The binder, an antibody Fv, covers a patch of strands and loops on an Ig domain-containing protein from Streptomyces. The strands present arginine, alanine and tyrosine side chains beside a loop rich in serine and glutamine.

Target sequence: QQARFRGLKTNWHLSAVEPGKRWSLQELDADGKPVGAPQAVVAPTPELDAGPLPAAAKGALYEATVKTNTTATTRYAVTSGTLPAGLVLNADTGGIVGTPVRTGAAPFTVTAYQSSGQPTARRDYVIEVGGH

Starting design: VH: QVQLVQSGAEVKKPGSSVKVSCKASGYTVTNHHTHWVRQAPGQGLEWIGWILLKIDWIEYNEKFKGKATITADESTNTAYMELSSLRSEDTAVYYCARGEDSPRLAYWGQGTLVTVSS VL: DIQMTQSPSTLSASVGDRVTITCRSSQSLLDESGNNNLEWYQQKPGKAPKLLIYKASTLQSGVPARFSGSGSGTEFTLTISSLQPDDFATYYCFQTNQAPLTFGQGTKVEVK

The two are predicted to dock like this:
């Protein structure tokens, strides 16, 4: 009720025991009544999807996505390194699309941000671009 | 030592423009949000917007869209805010501040008084 | 936009008093990580604001322990446990949950 996490079922109630750190997770039945005892859980840390990202081919259309495990993310950015030439990151969706124009390995870092401007997750990625 | 030093007070006529500078030291200005906040005489604080130049992210309070233009220049380590089409109600002290996490404005410039009068 | 309303607008107090200032938001400031995105600032005439509290209850480094913040969701409180001469100032809450970021209208704490 207080926070939502990707993967939680709608039949669960999550309440803060220690905001930002400890939560009480109570499973509910279809009528909203408790099923069993509440469990203490640690709030999941916002994070970007793990790699590896798919390899690309020079001259061929490439599509991939980087996303966080939260719904609060409003912006994604490359904050270190560069995408392969010909590819762009959609700042709103985390989609990486385009047609790479050179071969090679392209290491880069993606950072996710909330509406407040606060960065919440960062992850390093590599896209390998092979010949066509 | 993190510091923000703003340009000096300005007296302007209605219809003109002004560009306030905010020089950062002790950090690279483009790697942090720089916020702009105004305070009209005897009034409270109003958030104008921010810039995080590293990722080309500029946000404006809707109230100030078309009035304020926020920029930054990495080569001089300076953020700027330009106010256009000045009117008497734009008279205020304008502050810059560095955002941390949440965004937590721990470092502020000294403020720049902009006075708009005939 | 999230509207922030402080009360009272003006508060008269004496050194040693316990002072309480309330801030209400038009929407919850609780994020998915369980943080309340609310900050408190102190401002004296002619000076820039000074950060006191962030995430509703976390004391900024260098701020005296007599300052504390509490609250969750839409209602928040700044408390000064024993008012000192240096504490006569105007106090603002500031929501940092979503842009546009918004301040409360301020609470002036003045000598009784």
């Amino acid at each position: 009720q207080q926070a939502r996490f990707r993967g939680l079922k709608t039949n669960w109630h999550l309440s803060a025991v220690e905001p930002g750190k400890r939560w009480s997770l109570q499973e509910l039945d279809a009528d909203g009544k408790p099923v069993g005892a509440p469990q203490a859980v640690v709030a999941p840390t916002p994070e970007l999807d793990a790699g590896p990202l798919p390899a690309a081919a020079k001259g061929a259309l490439y599509e991939a996505t980087v996303k966080t495990n939260t719904t609060a993310t409003t912006r994604y950015a490359v904050t270190s390194g560069t995408l392969p030439a010909g590819l762009v990151l959609n700042a709103d969706t985390g989609g990486i699309v385009g047609t790479p124009v050179r071969t090679g390995a392209a290491p880069f870092t993606v950072t996710a941000y909330q509406s407040s401007g606060q960065p919440t997750a960062r992850r390093d990625y590599v896209i390998e671009v092979g010949g066509h | 030592q993190v510091q923000l030093v703003q340009s000096g007070a300005e007296v302007k006529k209605p219809g003109s423009s002004v560009k306030v500078s905010c020089k950062a030291s002790g950090y690279t200005v483009t790697n942090h949000h720089t916020h702009w906040v105004r305070q009209a005489p005897g009034q409270g604080l109003e958030w104008i917007g921010w810039i995080l130049l590293k990722i080309d992210w500029i946000e404006y309070n809707e109230k100030f869209k078309g009035k304020a233009t926020i920029t930054a220049d990495e080569s001089t380590n300076t953020a700027y805010m330009e106010l256009s089409s000045l009117r008497s109600e734009d008279t205020a002290v304008y502050y810059c501040a560095r955002g941390e996490d949440s965004p937590r404005l721990a470092y502020w410039g000294q403020g720049t008084l902009v006075t708009v009068s005939s | 936009d999230i509207q922030m309303t402080q009360s009272p607008s003006t508060l008269s107090a004496s050194v040693g008093d316990r002072v309480t200032i309330t801030c209400r938001s038009s929407q919850s400031l609780l994020d998915e990580s369980g943080n309340n995105n609310l900050e408190w600032y102190q401002q004296k005439p002619g000076k820039a604001p000074k950060l006191l509290i962030y995430k509703a209850s976390t004391l900024q480094s260098g701020v005296p322990a007599r300052f504390s913040g509490s609250g969750s969701g839409t209602e928040f409180t700044l408390t000064i446990s024993s008012l000192q001469p240096d504490d006569f100032a105007t106090y603002y809450c500031f929501q940092t949950n979503q842009a546009p970021l918004t301040f409360g209208q301020g609470t002036k704490v003045e000598v009784k």

All complexes here are modeled, and the binding outcomes drawn from them are predictions, not measurements. Numbering is sequential along each chain. Binder residues are marked VH or VL, and unmarked residues belong to the target.

At the start, VH Leu52, Ile55 and Trp57 gather around the target's Tyr113. VH His33 and Trp50, with VL Ala99 and Leu101, meet the target loop from Ser115 to Gly117, while VL Glu32 reaches the target's Thr70 and Thr71.

## Mutant 1: VH 52 and 103

If VH leucine 52 to proline and VH proline 103 to leucine were made together, binding would probably be severely compromised. Beforehand, VH Leu52 rests on Tyr113 and VH Pro103 grazes Ser116. The mutant cannot be placed reliably, so contacts offer no explanation, though proline may distort CDR-H2. The starting design remains the running best.

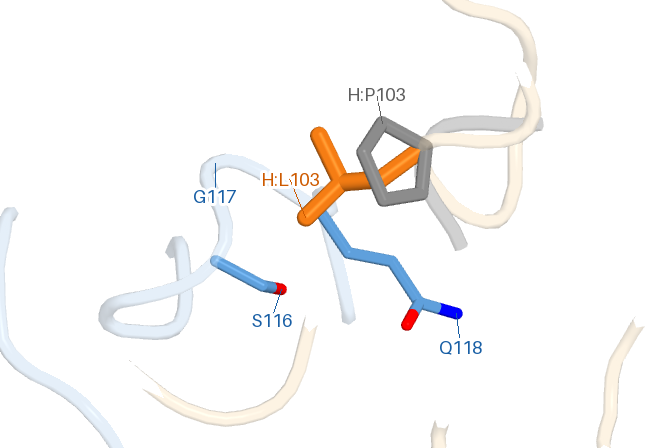
VH proline 103 to leucine, overlaid on the earlier pose near Ser116, Gly117 and Gln118, with the old side chain gray, the new one orange and target residues blue. Each close-up shows one of several predicted models, with close polar atoms joined by dashes; the text goes by what most predictions agree on, which may be fewer bonds.

## Mutant 2: VL 99

Engineered into the running best, VL alanine 99 to leucine is predicted to tighten binding. Alanine's backbone hydrogen bond to Ser115 gives way to packing against that residue, plausibly through leucine's longer reach. VH Asp101 gains a backbone hydrogen bond with Gln118, while VH Leu52 slips off Tyr113. The replacement is carried forward.

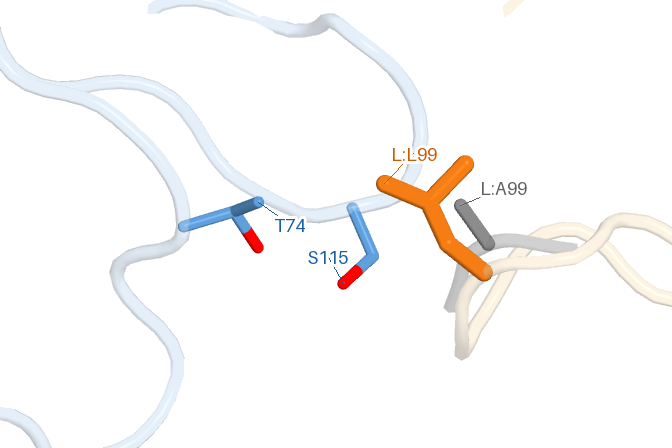
VL alanine 99 to leucine near Thr74 and Ser115, with the old binder overlaid on the new pose.

## Mutant 3: VL 55

Introducing VL lysine 55 to leucine lowers the predicted affinity. Lysine only brushes Gln118, and leucine finds no lasting contact. So faint a contact explains little, although a nonpolar side chain may suit this polar edge less well. Lysine stays.

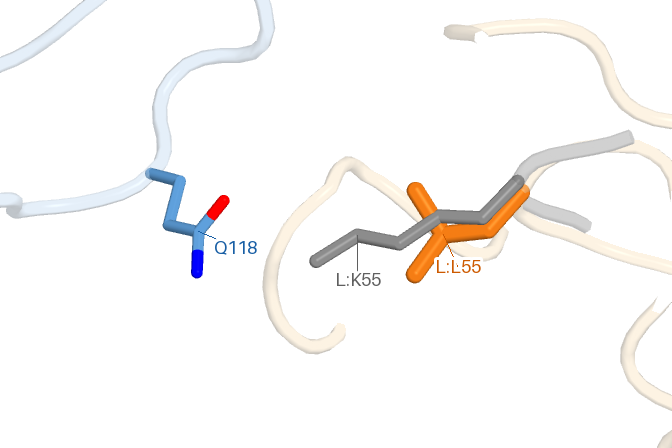
VL lysine 55 to leucine beside Gln118.

## Mutant 4: VH 52

Against the target, VH leucine 52 to tyrosine is expected to make a better binder. Leucine has no stable contact by now, whereas tyrosine packs against Tyr113 and hydrogen-bonds to it. A ring tipped with a hydroxyl seems to suit a partner with the same chemistry. The binder shifts, and VH Ile55 moves from Tyr113 onto Arg75 and Ala91. This becomes the running best.

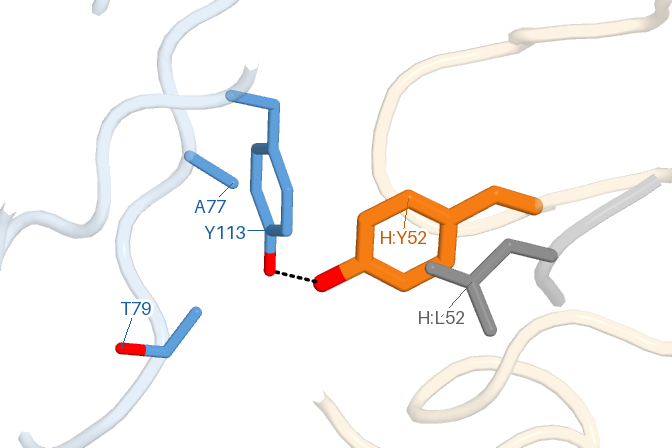
VH leucine 52 to tyrosine with Ala77, Thr79 and Tyr113.

## Mutant 5: VH 102 and VL 33

With VH serine 102 to glycine and VL serine 33 to asparagine, binding would probably improve. VL Ser33 only skims Pro46 and Thr120, while the longer asparagine lies against both and hydrogen-bonds to the Thr120 backbone. VH 102 trades light contact with Gln118 and Pro119 for light contact with Gly117. Nearby, VH Pro103 settles on Gly117 and VL Asn37 gains a hydrogen bond to Gln118. The amide's reach and glycine's flexibility may each help, but neither is tested alone. Both are carried forward.

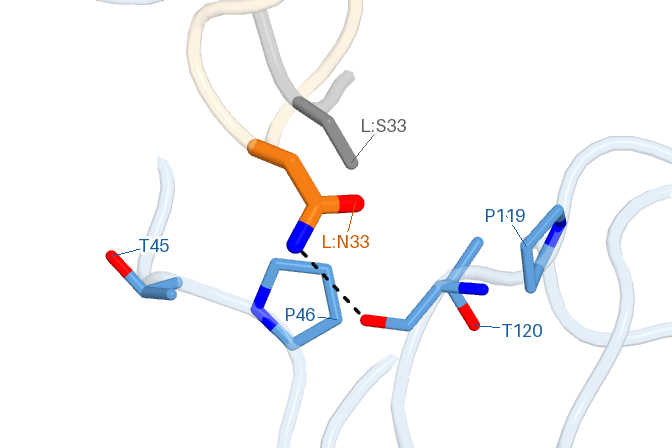
VL serine 33 to asparagine among Thr45, Pro46, Pro119 and Thr120.

## Mutant 6: VH 55 and VL 99

Built into the running best, VH isoleucine 55 to leucine and VL leucine 99 to aspartate greatly loosen modeled binding. VH Leu55 keeps Ala77 but exchanges packing on Arg75 and Ala91 for Tyr113 and a backbone hydrogen bond to Arg75. VL Asp99 hardly reaches Ser115, where leucine covers Ser115 and Ser116. An unpaired charge may be costly there, though either replacement could be responsible. Neither is kept.

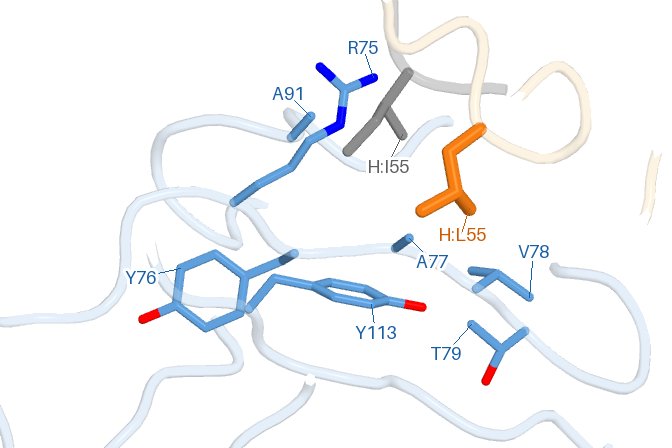
VH isoleucine 55 to leucine near Arg75, Ala77, Ala91 and Tyr113.

## Mutant 7: VH 54

Introducing VH lysine 54 to histidine keeps the predicted affinity about the same. Both residues hydrogen-bond to the Val78 backbone, suggesting that either donor can serve. The running best retains lysine.

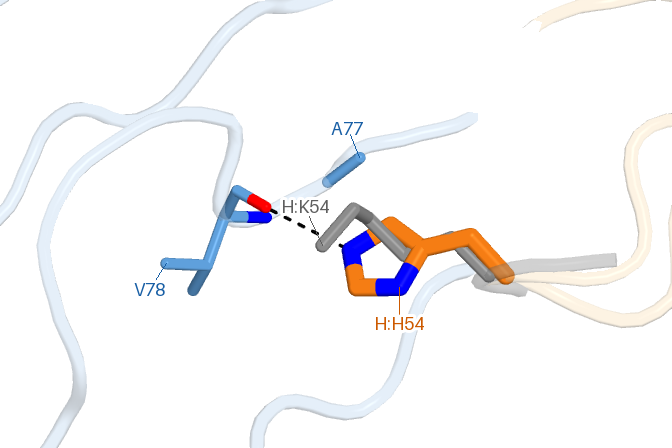
VH lysine 54 to histidine beside Ala77 and Val78.

## Mutant 8: VL 37

VL asparagine 37 to phenylalanine makes for a worse predicted binder. Both side chains lie against Gln118, but the ring cannot supply the amide's hydrogen bond, a likely reason for the decline. VH Asp101 also loses its packing on Pro119, as does VL Asn33 on Thr120. Asparagine stays.

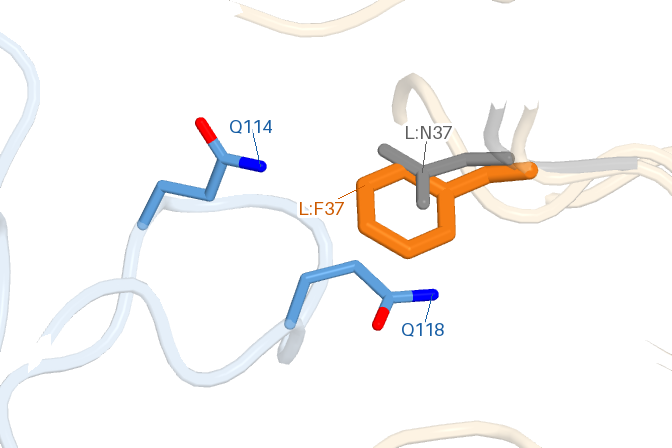
VL asparagine 37 to phenylalanine near Gln114 and Gln118.

## Mutant 9: VH 101 and 103

If VH aspartate 101 to glutamine and VH proline 103 to threonine were made, binding would probably suffer badly. VH Asp101 rests on Pro119 and forms a salt bridge with Arg122, while VH Pro103 covers Gly117 and Gln118. Their successors merely graze the target loop. The binder moves, breaking the hydrogen bond from VH Tyr52 to Tyr113. Lost charge and lost rigidity are both plausible causes, and the pair is dropped.

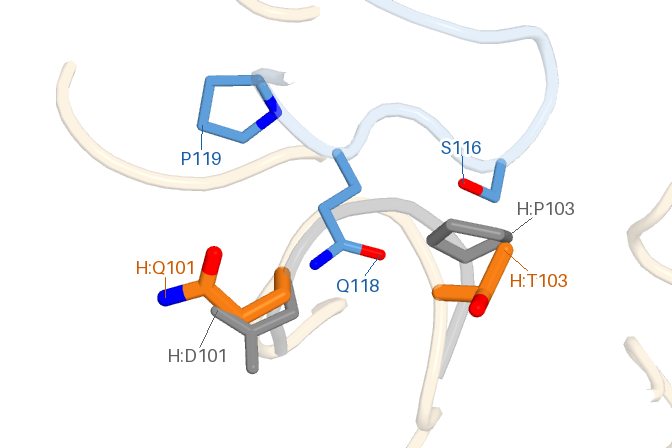
VH aspartate 101 to glutamine and VH proline 103 to threonine near Ser116, Gln118 and Pro119, with the old binder overlaid on the new pose.

## Mutant 10: VH 55 and VL 37

Engineered into the running best, VH isoleucine 55 to proline and VL asparagine 37 to tryptophan sharply weaken computed binding. Proline keeps Ala77 but gives up Arg75 and Ala91. Tryptophan, like phenylalanine, meets Gln118 without a hydrogen bond, and VL Glu32 lets go of Pro46 and Thr70. Losses on both chains may add up, and neither replacement is kept.

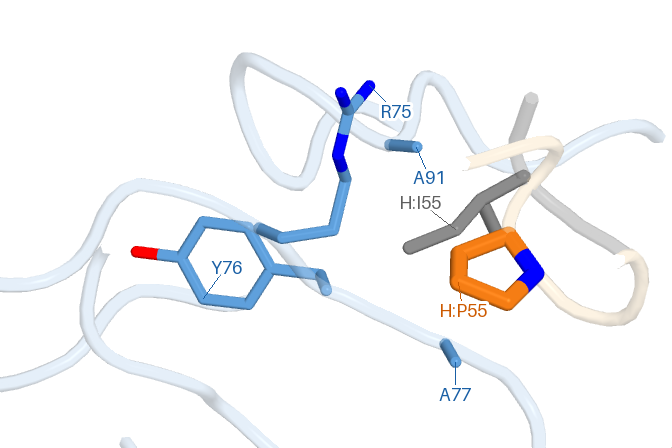
VH isoleucine 55 to proline with Arg75, Tyr76, Ala77 and Ala91.

## Mutant 11: VH 52 and VL 101

Introducing VH tyrosine 52 to histidine and VL leucine 101 to asparagine greatly lowers the expected affinity. Tyrosine's hold on Ala77 and Tyr113 disappears, as does leucine's faint touch on Ser116, and neither newcomer makes steady contact. The binder shifts and VH Lys54 releases Val78. Histidine may be too short, though its effect is not isolated. The running best stands.

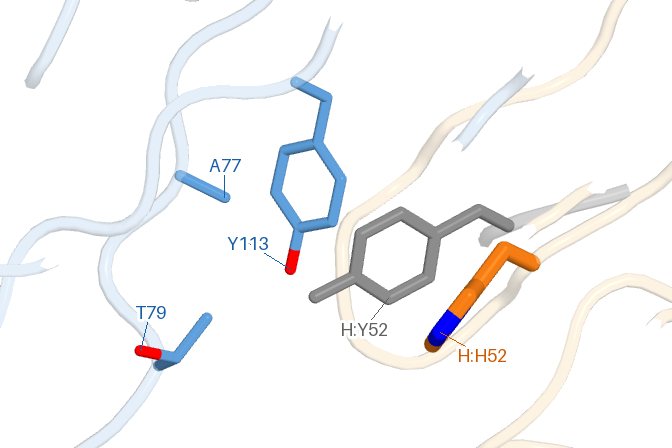
VH tyrosine 52 to histidine near Ala77, Thr79 and Tyr113.

## Mutant 12: VH 57 and VL 31

Together, VH tryptophan 57 to isoleucine and VL aspartate 31 to leucine make for a far worse predicted binder. The indole spans Arg75, Tyr113, Ser115 and Gly117, whereas VL Asp31 just brushes Gln114. Losing the broad ring is the likelier cause, but the mutant has no dependable pose and the effects cannot be separated. Both are discarded.

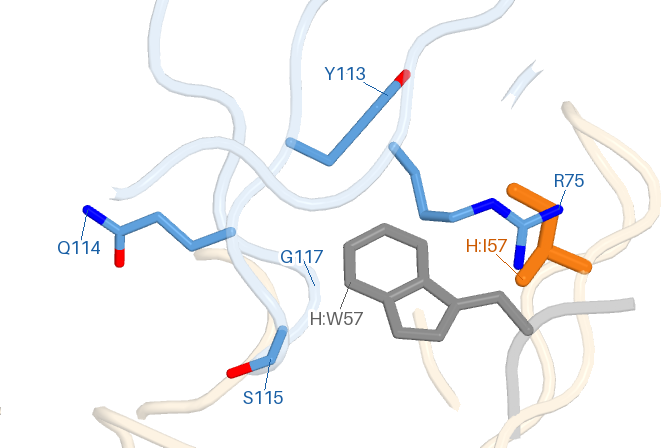
VH tryptophan 57 to isoleucine among Arg75, Tyr113, Ser115 and Gly117.

## Mutant 13: VH 52

If VH tyrosine 52 to leucine were made, restoring the starting residue, binding would probably be much weaker. Leucine holds neither Ala77 nor Tyr113, and VH Asp101, VH Pro103 and VL Glu32 lose packing too. Hydrophobic bulk alone seems insufficient here. Tyrosine stays.

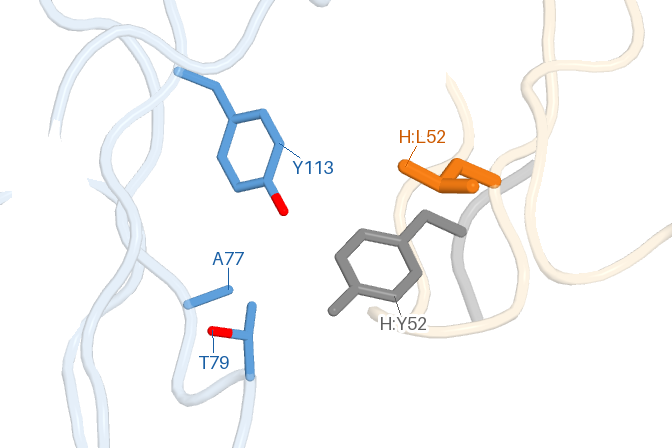
VH tyrosine 52 to leucine beside Ala77, Thr79 and Tyr113.

## Mutant 14: VH 52

Placed in the running best, VH tyrosine 52 to glycine greatly loosens predicted binding. Without a side chain, the contacts with Ala77 and Tyr113 vanish. The binder shifts, VH Lys54 leaves Val78, and VH Ile55 slides from Arg75 and Ala91 back to Tyr113. Tyrosine appears to position its neighbors, and it is retained.

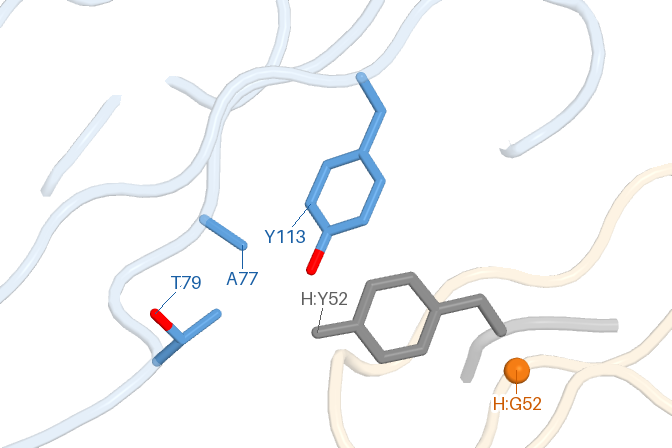
VH tyrosine 52 to glycine with Ala77, Thr79 and Tyr113.

## Mutant 15: VH 101 and 103

Introducing VH aspartate 101 to threonine and VH proline 103 to asparagine steeply lowers modeled affinity. Threonine hydrogen-bonds to Gln118, and asparagine pairs backbone to backbone with Ser116. These bonds apparently cannot make up for the Arg122 salt bridge and the packing from Gly117 to Pro119. The binder again shifts, pulling VH Tyr52 off Ala77. Neither replacement is kept.

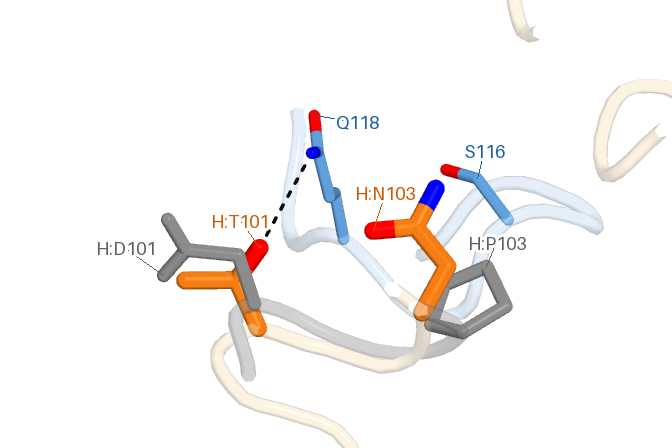
VH aspartate 101 to threonine and VH proline 103 to asparagine near Ser116 and Gln118, with the old binder overlaid on the new pose.

## Mutant 16: VL 97 and 99

Against the target, VL asparagine 97 to aspartate with VL leucine 99 to alanine is predicted to make a much worse binder. VL 97 stays marginal, brushing Gln114 as well as Ser116. Alanine recovers its backbone hydrogen bond to Ser115 but lacks leucine's packing on Ser115 and Ser116, and VH Tyr52 and VH Lys54 lose their hydrogen bonds. The smaller side chain, the added charge or both may be responsible. The pair is dropped.

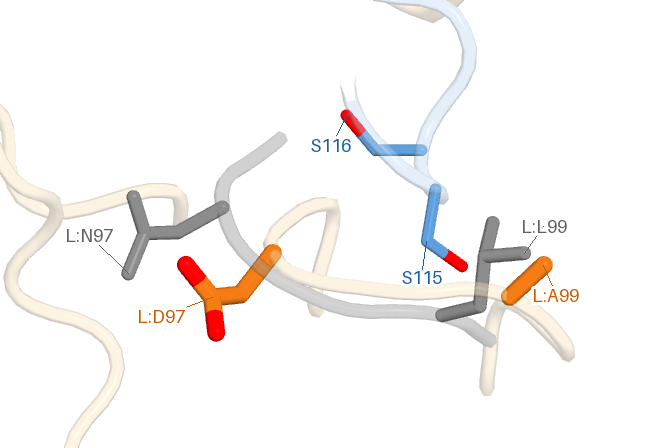
VL leucine 99 to alanine and VL asparagine 97 to aspartate beside Ser115 and Ser116.

## The resulting design

The overall best is mutant 5, predicted to bind far better than the start. It carries VH leucine 52 to tyrosine, VH serine 102 to glycine, VL serine 33 to asparagine and VL alanine 99 to leucine.

Final design: VH: QVQLVQSGAEVKKPGSSVKVSCKASGYTVTNHHTHWVRQAPGQGLEWIGWIYLKIDWIEYNEKFKGKATITADESTNTAYMELSSLRSEDTAVYYCARGEDGPRLAYWGQGTLVTVSS VL: DIQMTQSPSTLSASVGDRVTITCRSSQSLLDENGNNNLEWYQQKPGKAPKLLIYKASTLQSGVPARFSGSGSGTEFTLTISSLQPDDFATYYCFQTNQLPLTFGQGTKVEVK

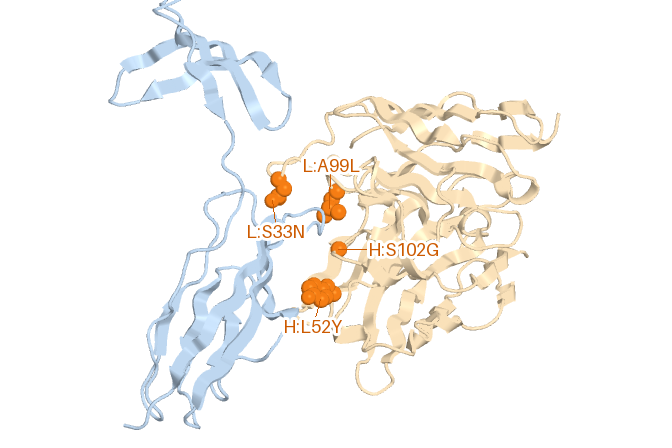
The whole final complex, with the target pale blue, the binder pale orange and side chains that differ from the start as orange spheres.

On the target's strands, the predictions most clearly favor tyrosine at VH 52, meeting Ala77 and Tyr113. Around it, they favor keeping VH Ile55, the broad ring of VH Trp57 and a hydrogen-bond donor at VH 54. Along the loops, they favor leucine at VL 99 over the serines, asparagine at VL 37 for Gln118, and lysine over leucine at VL 55. They also favor VH Asp101 opposite Arg122, followed by VH Gly102 and VH Pro103, and the amide of VL Asn33 at Thr120. Support for this last group, and for VH 55 and 57, comes only from paired replacements, while the contacts made by VH Trp50, VL Glu32 and VL Thr96 are untested.

The predictions disfavor smaller residues at VH 52, aromatic rings at VL 37 and, less certainly, new aspartates in CDR-L3. They also disfavor trading the charge and proline of CDR-H3 for neutral polar residues, even when new hydrogen bonds appear.